The target is a calponin-homology (CH) domain-containing protein from Onchocercidae; the sequence shown may be one domain of it.

Target: MAEITELWRECVRWMIECGILDAKHRVAEADAEIGEFATILRDGVLLCLLCNRLCENCIDIKDLQQRPQMAQFLCCKNICEFLKACKNTFEMNSEDLFDPWDLYRLDDFGKVLRTLSKLSSSPVAKLSGIRFTFQFFIRTEK

The starting binder is a nanobody, numbered here straight along its chain: EVQLVESGGGVVQPGGSLRLSCVASRITVRGYIMAWYRQTPGNQRDWLATIVTEDETQYADSVKGRFTVSRDNAKNTVYLQMNSLRPEDTALYYCRDNLLGYWGQGTLVTVSS

Folding the sequences together gives this model.
């Protein structure tokens, strides 16, 4: 279907459908780079808000560092809250989760996208009434 | 399959400079998140620098101010400019695609008198 380097745009569309990104957001524009999308996710805030959109109150808002200003420990705390929700509320396998450095430092953004793809199709997320899902496949073979 | 080929390594005296190149094939570097790592024998590969967008770069504290990552989209190449080199910078240097996880084969940098 789309090239793997364009599949991240389906993730953007999903987040718009979830109501956490504005349809006119810069990352939804045709000339946006994947790095721009990765950057807006790095502080973990949008990901935590996404979890709450998919399952009301699954992350206590008091535990969310809403203005982390790229401070490493605050951003990584938010990312850890997201990953905890993925495991505990959305019942995802540890093998489908990324490591905080994969996002904060962008060590493996493909793994981040795979986690988001699996989250979008998880049974708990489907109960939210959001019917948009997306598929992201990472080709890792030689 | 994605292929990343590093070049530009060599022997240089302390305080010297080298420019490493990473030429990509079967991917367009603009559509990826490209990074540089290095490795010494018996150790894990250490992250050095990432080019996230044309205007956004990140550096490890150990190289900040001395190393600069950049890209040339027309040549499908990512660069690592290394200045003020020290003996502890001696390592095998790798380019990596941080979206799909492909590694280059590395280029050796030796900093010695």
């Amino acid at each position: 279907m789309a090239e793997i380097t364009e599949l991240w745009r389906e993730c953007v569309r999903w987040m718009i459908e979830c109501g956490i990104l504005d349809a006119k957001h810069r990352v939804a524009e045709a000339d946006a780079e994947i790095g721009e999308f990765a950057t807006i996710l790095r502080d973990g805030v949008l990901l935590c808000l996404l979890c709450n959109r998919l399952c009301e109150n699954c992350i206590d808002i008091k535990d969310l560092q809403q203005r982390p200003q790229m401070a490493q420990f605050l951003c990584c705390k938010n990312i850890c809250e997201f990953l905890k929700a993925c495991k505990n509320t959305f019942e995802m396998n540890s093998e489908d989760l990324f490591d905080p450095w994969d996002l904060y430092r962008l060590d493996d953004f493909g793994k981040v996208l795979r986690t988001l793809s699996k989250l979008s199709s998880s049974p708990v997320a489907k109960l939210s009434g959001i019917r948009f899902t997306f598929q992201f496949f990472i080709r890792t073979e030689k | 399959e994605v292929q990343l080929v590093e070049s530009g390594g060599g022997v240089v005296q302390p305080g010297g400079s080298l420019r490493l190149s990473c030429v990509a094939s079967r991917i367009t570097v603009r559509g990826y998140i490209m990074a540089w790592y290095r490795q010494t024998p018996g150790n894990q590969r250490d992250w050095l620098a990432t080019i996230v967008t044309e205007d956004e770069t990140q550096y490890a504290d150990s190289v900040k101010g001395r190393f600069t990552v950049s890209r040339d989209n027309a040549k499908n190449t990512v660069y690592l400019q290394m200045n003020s080199l020290r003996p502890e910078d001696t390592a095998l240097y790798y380019c990596r695609d941080n979206l799909l996880g492909y590694w280059g084969q590395g280029t050796l940098v030796t900093v010695s008198s």

Every structure and every outcome below is computed, with binding judged from modelled complexes and not from any measurement.

The first round makes three replacements, R30I, I33L and T53L. In the parent, the binder's R30 (CDR1) forms a salt bridge with the target's E33 and an H-bond to the backbone of D31. I33, also in CDR1, sits against the target's L106 and F109, and T53 (CDR2) against G35 and E36. The triple variant is a far poorer predicted binder, so the parent stays. The model no longer places the two chains together with confidence, leaving no new contacts to read. Losing R30's positive charge beside E33 may contribute, but the three changes cannot be separated.

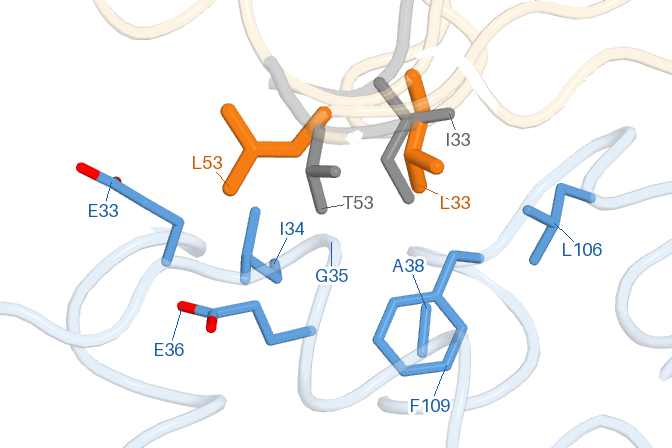
Close-up of T53L and I33L near the target's E33, G35, E36, L106 and F109, with the old side chains gray, the new ones orange and the target's residues blue. Dashes in these pictures mark polar contacts in a single prediction; a bond that most other predictions lack is treated as absent in the text.

The second round tests Q58H alone. Q58, in CDR2, only grazes the target's R42, R105 and L106. Computed binding goes down, and the parent is kept. H58 retains just a light touch on R42. Histidine is at best weakly positive, so it probably offers little to an arginine.

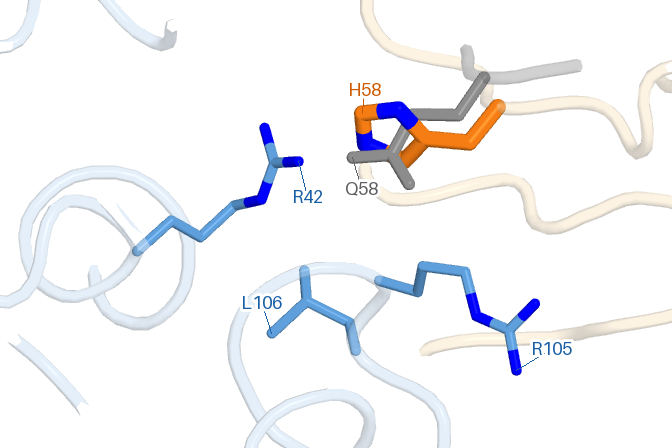
Close-up of Q58H beside the target's R42, R105 and L106.

Next come V52H, E56S and L100Y. V52 (CDR2) lies against the target's G35 and L106. E56 (CDR2) forms a salt bridge with R42 and an H-bond to T39, while L100 (CDR3) rests on I4. The variant strongly underperforms the unchanged parent in silico, and its docking is too uncertain to interpret. Serine has no charge to pair with R42, which may be part of the cost.

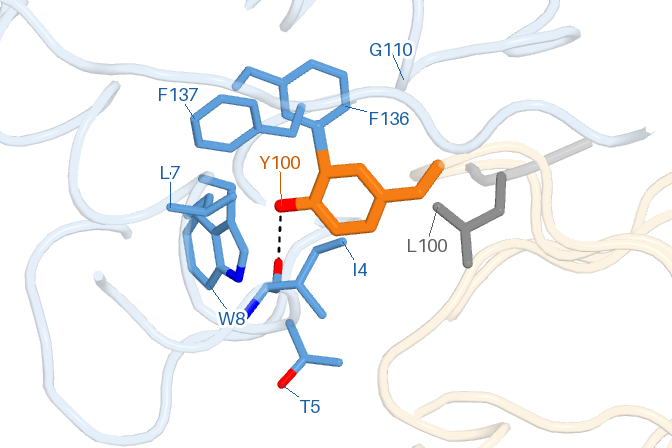
Close-up of L100Y, with the target's I4, T5, W8 and F136 among the residues drawn.

The fourth round combines T50W, T53N and L99N. T50 (CDR2) lightly brushes the target's R105, and T53 sits against G35 and E36. L99 (CDR3) packs against I34 and F109 and pairs backbone to backbone with G110. Computed binding drops far below that of the parent, which remains in place. Here the contacts can be read, but the whole pose shifts. W50 gains an H-bond to R105's backbone and packs against L106, and N53 gains one to T39. N99 keeps I34 and the G110 pairing but loses F109, perhaps because polar asparagine suits this nonpolar patch less well than leucine.

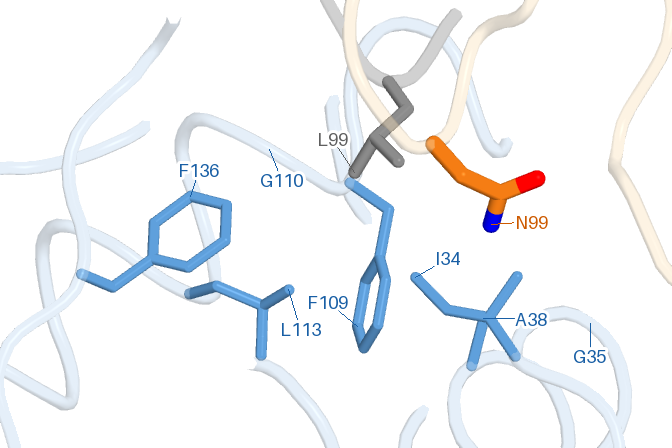
Close-up of L99N near the target's I34, F109, G110 and L113.

Now G31L, Q58H and N98G are made together. G31 (CDR1) has slight contact with the target's T5 and I34, and Q58 is the residue met in the second round. N98 (CDR3) does more: its side chain H-bonds to L106's backbone, it rests on D107, and its backbone pairs with F109's. This is a far poorer predicted binder, and the parent is retained. No trustworthy arrangement emerges. Glycine has no side chain to replace N98's bond to L106, a plausible but unisolated cause.

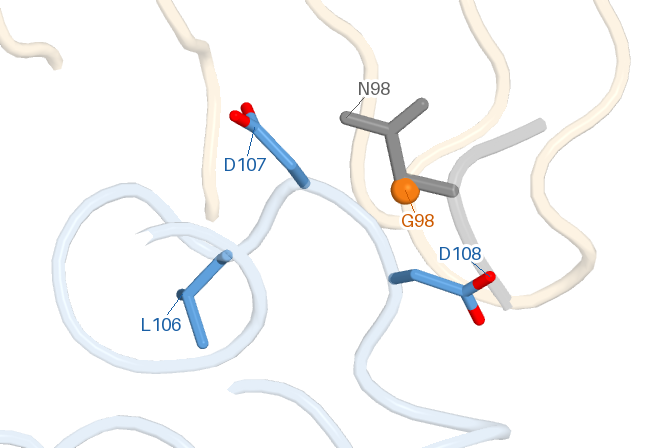
Close-up of N98G near the target's L106, D107 and D108.

The sixth round brings G31R, I33V and Y102I. G31 and I33 hold the CDR1 positions already described, and Y102, late in CDR3, just reaches the target's R139. In silico, the variant falls well short of the parent, which is not replaced. The predicted complex is again unreliable. Valine is smaller than isoleucine and may fill less of the space against L106 and F109, though either other change could matter as much.

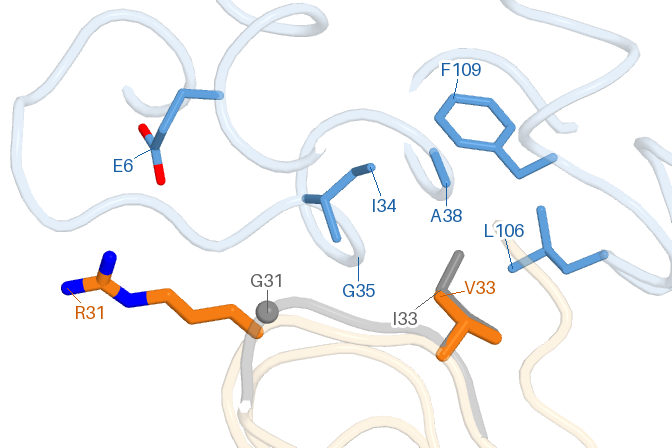
Close-up of G31R and I33V, laid onto the earlier design's pose, near the target's E6, I34, L106 and F109.

A single replacement follows, L100E. In the parent, L100 touches only the target's I4. The variant is a better predicted binder and becomes the new parent. E100 still rests on I4 and adds a salt bridge with R139, while its backbone H-bonds to T140. Nearby, Y32 gains an H-bond to R139 and Y102 packs against T140, although R30 loses its salt bridge with E33. The likely reason is charge: a negative side chain now meets the target's positive R139.

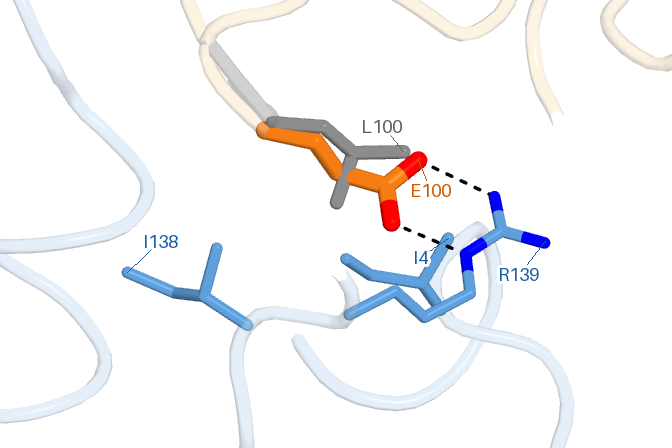
Close-up of L100E near the target's I4, I138 and R139.

With E100 in place, the eighth round adds G31L, Y32R and Q58E. G31 and Q58 each make only faint contact, whereas Y32 (CDR1) lies against the target's T5 and H-bonds to R139. Computed binding goes up, and all three replacements join the parent. L31 and R32 both rest on T5, and E58 forms a salt bridge with R42. Y37 gains an H-bond to D107, and E54's backbone one to E33, while R30 drops its remaining contacts with D31 and E33. Opposite charges at E58 and R42 probably help, but the gain belongs to the set.

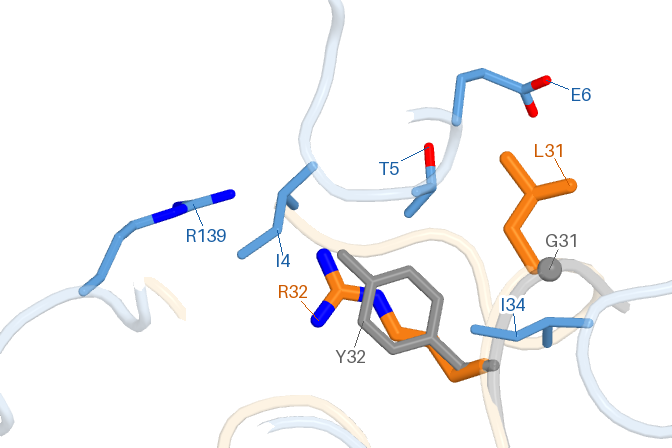
Close-up of Y32R and G31L near the target's T5, E6, I34 and R139.

V52I, E54S and N98Q come next. V52 still covers the target's G35 and L106, and N98 keeps its bonds to L106 and F109. E54 (CDR2) H-bonds to E33 through its backbone, but its negative side chain lies close to E33's own negative charge. The result is a far poorer predicted binder, and the parent stands. The model cannot settle on a dependable pose, and the earlier contacts do not explain why.

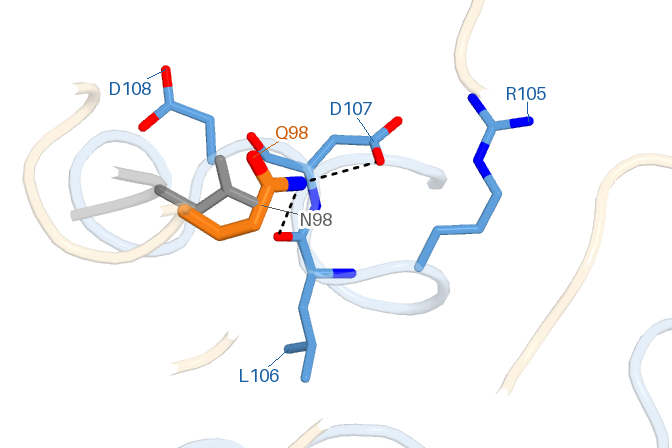
Close-up of N98Q near the target's R105, L106, D107 and D108.

The tenth round repeats V52I and E54S but leaves N98 alone and adds D55T. D55, in CDR2, has no steady contact with the target. This version outperforms the parent in silico and takes its place. I52 covers G35 and L106 just as V52 did, and S54 keeps the backbone H-bond to E33 while adding another H-bond to that residue. T55 still touches nothing steadily. Removing E54's negative charge from beside E33 may well help, though the round does not isolate it.

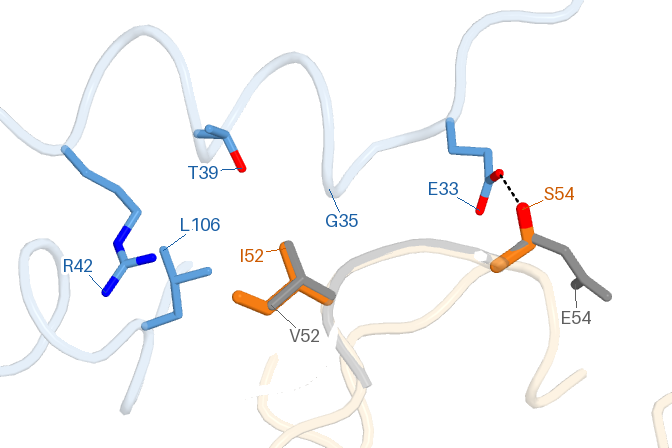
Close-up of V52I and E54S near the target's E33, G35, R42 and L106.

Then R32D, T50D and R96K are tried together. R32 rests on the target's T5, T50 grazes R105, and R96 (CDR3) H-bonds to D107's backbone and forms a salt bridge with D108. Computed binding goes down, so the parent is unchanged. D32 moves to I34, D50 still only grazes R105, and K96 keeps the D107 bond but not the salt bridge. L31 also leaves T5, and Y37 loses D107. The lost charge pairing with D108 is a reasonable suspect, not a proven one.

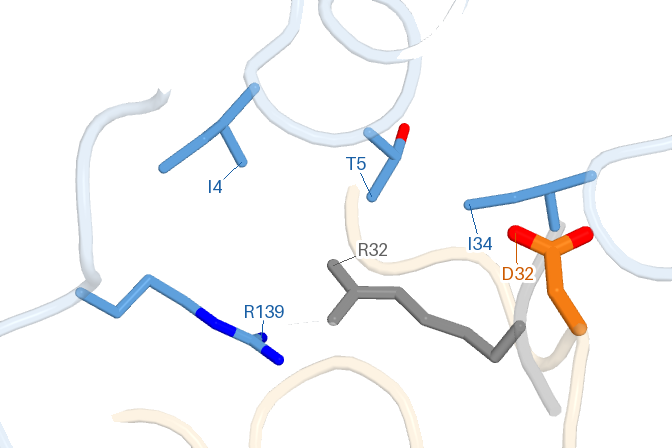
Close-up of R32D near the target's I4, T5, I34 and R139.

The twelfth round is I52V alone, returning position 52 to valine. I52 covers the target's G35 and L106. The variant performs about level with the parent in silico, and the parent is kept. V52 touches the same two residues, which suggests that either nonpolar side chain is enough here.

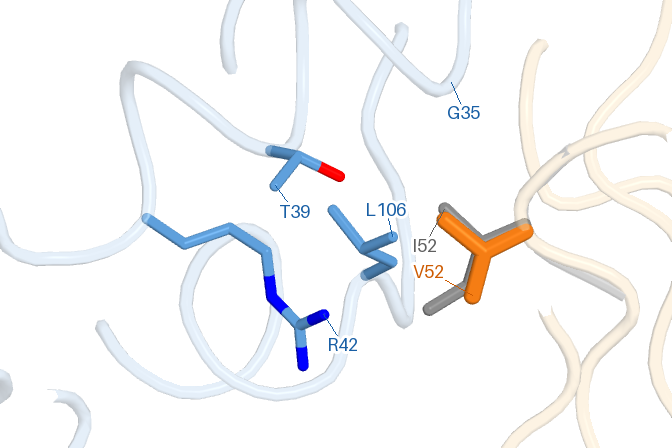
Close-up of I52V near the target's G35, T39, R42 and L106.

S54A, E58Y and N98I follow. S54 H-bonds to the target's E33, E58 holds its salt bridge with R42, and N98 its bonds to L106 and F109. This is a far poorer predicted binder than the parent, which stays. A54 scarcely meets E33. Y58 H-bonds to R42 and lies against it, but the salt bridge is gone. I98 touches D107, D108 and F109 without either of N98's H-bonds, and R96 loses D108. Isoleucine's nonpolar side chain cannot replace the bond to L106's backbone, which may explain part of the fall.

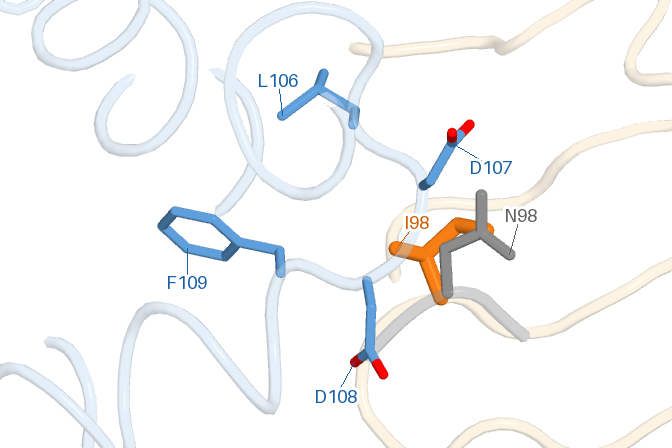
Close-up of N98I near the target's L106, D107, D108 and F109.

Another trio is T53I, S54K and N98P. T53 sits against the target's G35 and E36, while S54 and N98 have the H-bonds just described. Computed binding falls a long way, and the parent is not displaced. There is no reliable pose to examine. Proline, like isoleucine, lacks a polar side chain for L106's backbone, but the other two changes may share the blame.

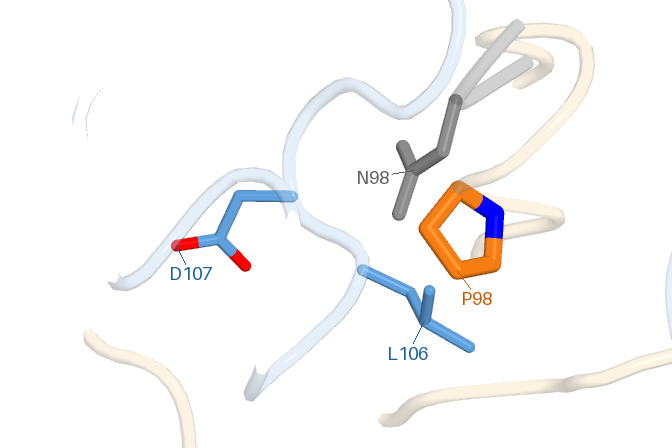
Close-up of N98P near the target's L106 and D107.

N98Q now returns by itself, against the same N98 contacts. The variant comes out about equal to the parent, which is retained. Q98 keeps the side-chain bond to L106's backbone, the contact with D107 and the backbone pairing with F109; it also pairs with G110, taking over from L99. Glutamine carries the same amide group as asparagine, which probably lets it do the same job.

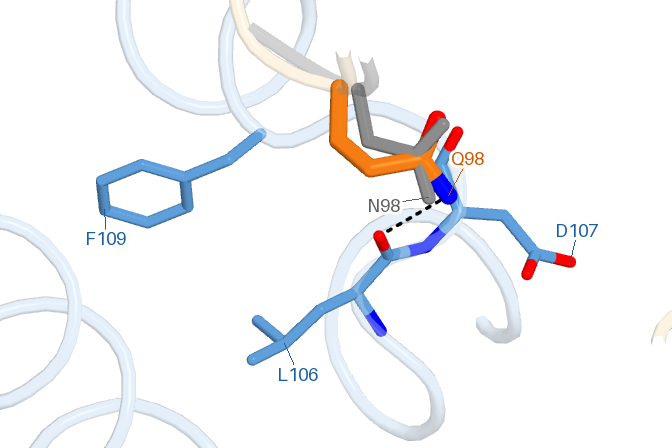
Close-up of N98Q near the target's L106, D107 and F109.

The sixteenth round joins I52Y, L99V and Y102H. I52 covers the target's G35 and L106, L99 packs against T5 and I34 and pairs with G110's backbone, and Y102 brushes R139. The variant is a far poorer predicted binder, and the parent holds. Its pose cannot be trusted. Tyrosine is much bulkier than the isoleucine or valine accepted at position 52 and may not fit, though the other changes are not ruled out.

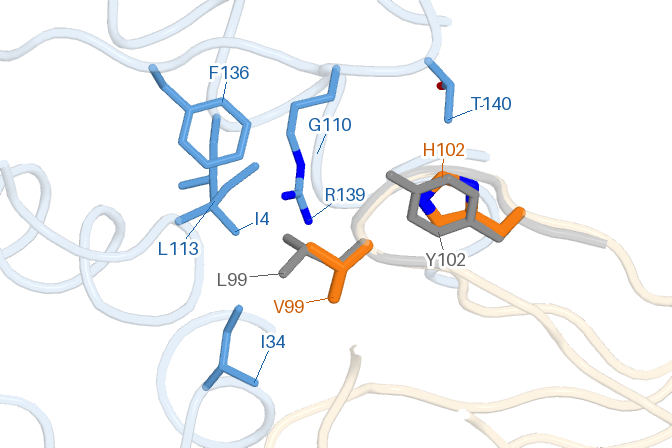
Close-up of L99V and Y102H, laid onto the earlier design's pose, near the target's I4, I34, F136, R139 and T140.

The best design overall is therefore the parent from the tenth round, far better than the start by prediction. It carries G31L, Y32R, V52I, E54S, D55T, Q58E and L100E: EVQLVESGGGVVQPGGSLRLSCVASRITVRLRIMAWYRQTPGNQRDWLATIITSTETEYADSVKGRFTVSRDNAKNTVYLQMNSLRPEDTALYYCRDNLEGYWGQGTLVTVSS

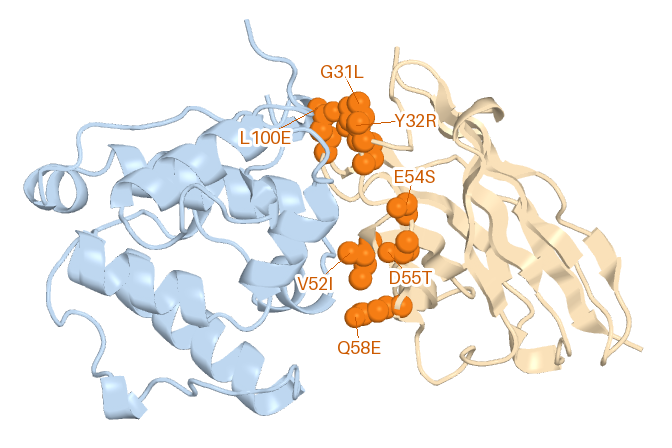
The whole complex, with the target pale blue, the binder pale orange and the side chains that differ from the start shown as orange spheres.

What the predictions favor for this target is a nonpolar core ringed by matched charges. I33 and a modest nonpolar residue at 52, valine or isoleucine, cover L106 with its neighbors F109 and G35; histidine and tyrosine at 52 appear only in failed sets. L99 serves the nonpolar patch around I34, and both of its replacements sit in sets that fail. At 98, an amide side chain seems to matter: asparagine and glutamine perform alike, while glycine, isoleucine and proline occur only in much poorer combinations. Around this core, acidic side chains suit the target's arginines. E58 pairs with R42, and E100 is favored on its own, although its salt bridge with R139 is not among the best design's listed contacts. Basic residues suit the target's acids, as with R96 at D108 and R71 at E33. Near E33, serine at 54 looks preferable to glutamate, with the caution that its gain came in company. The choices to avoid are acidic side chains crowding E33, polar ones in the nonpolar core, and changes at 98 that give up the bond to L106's backbone.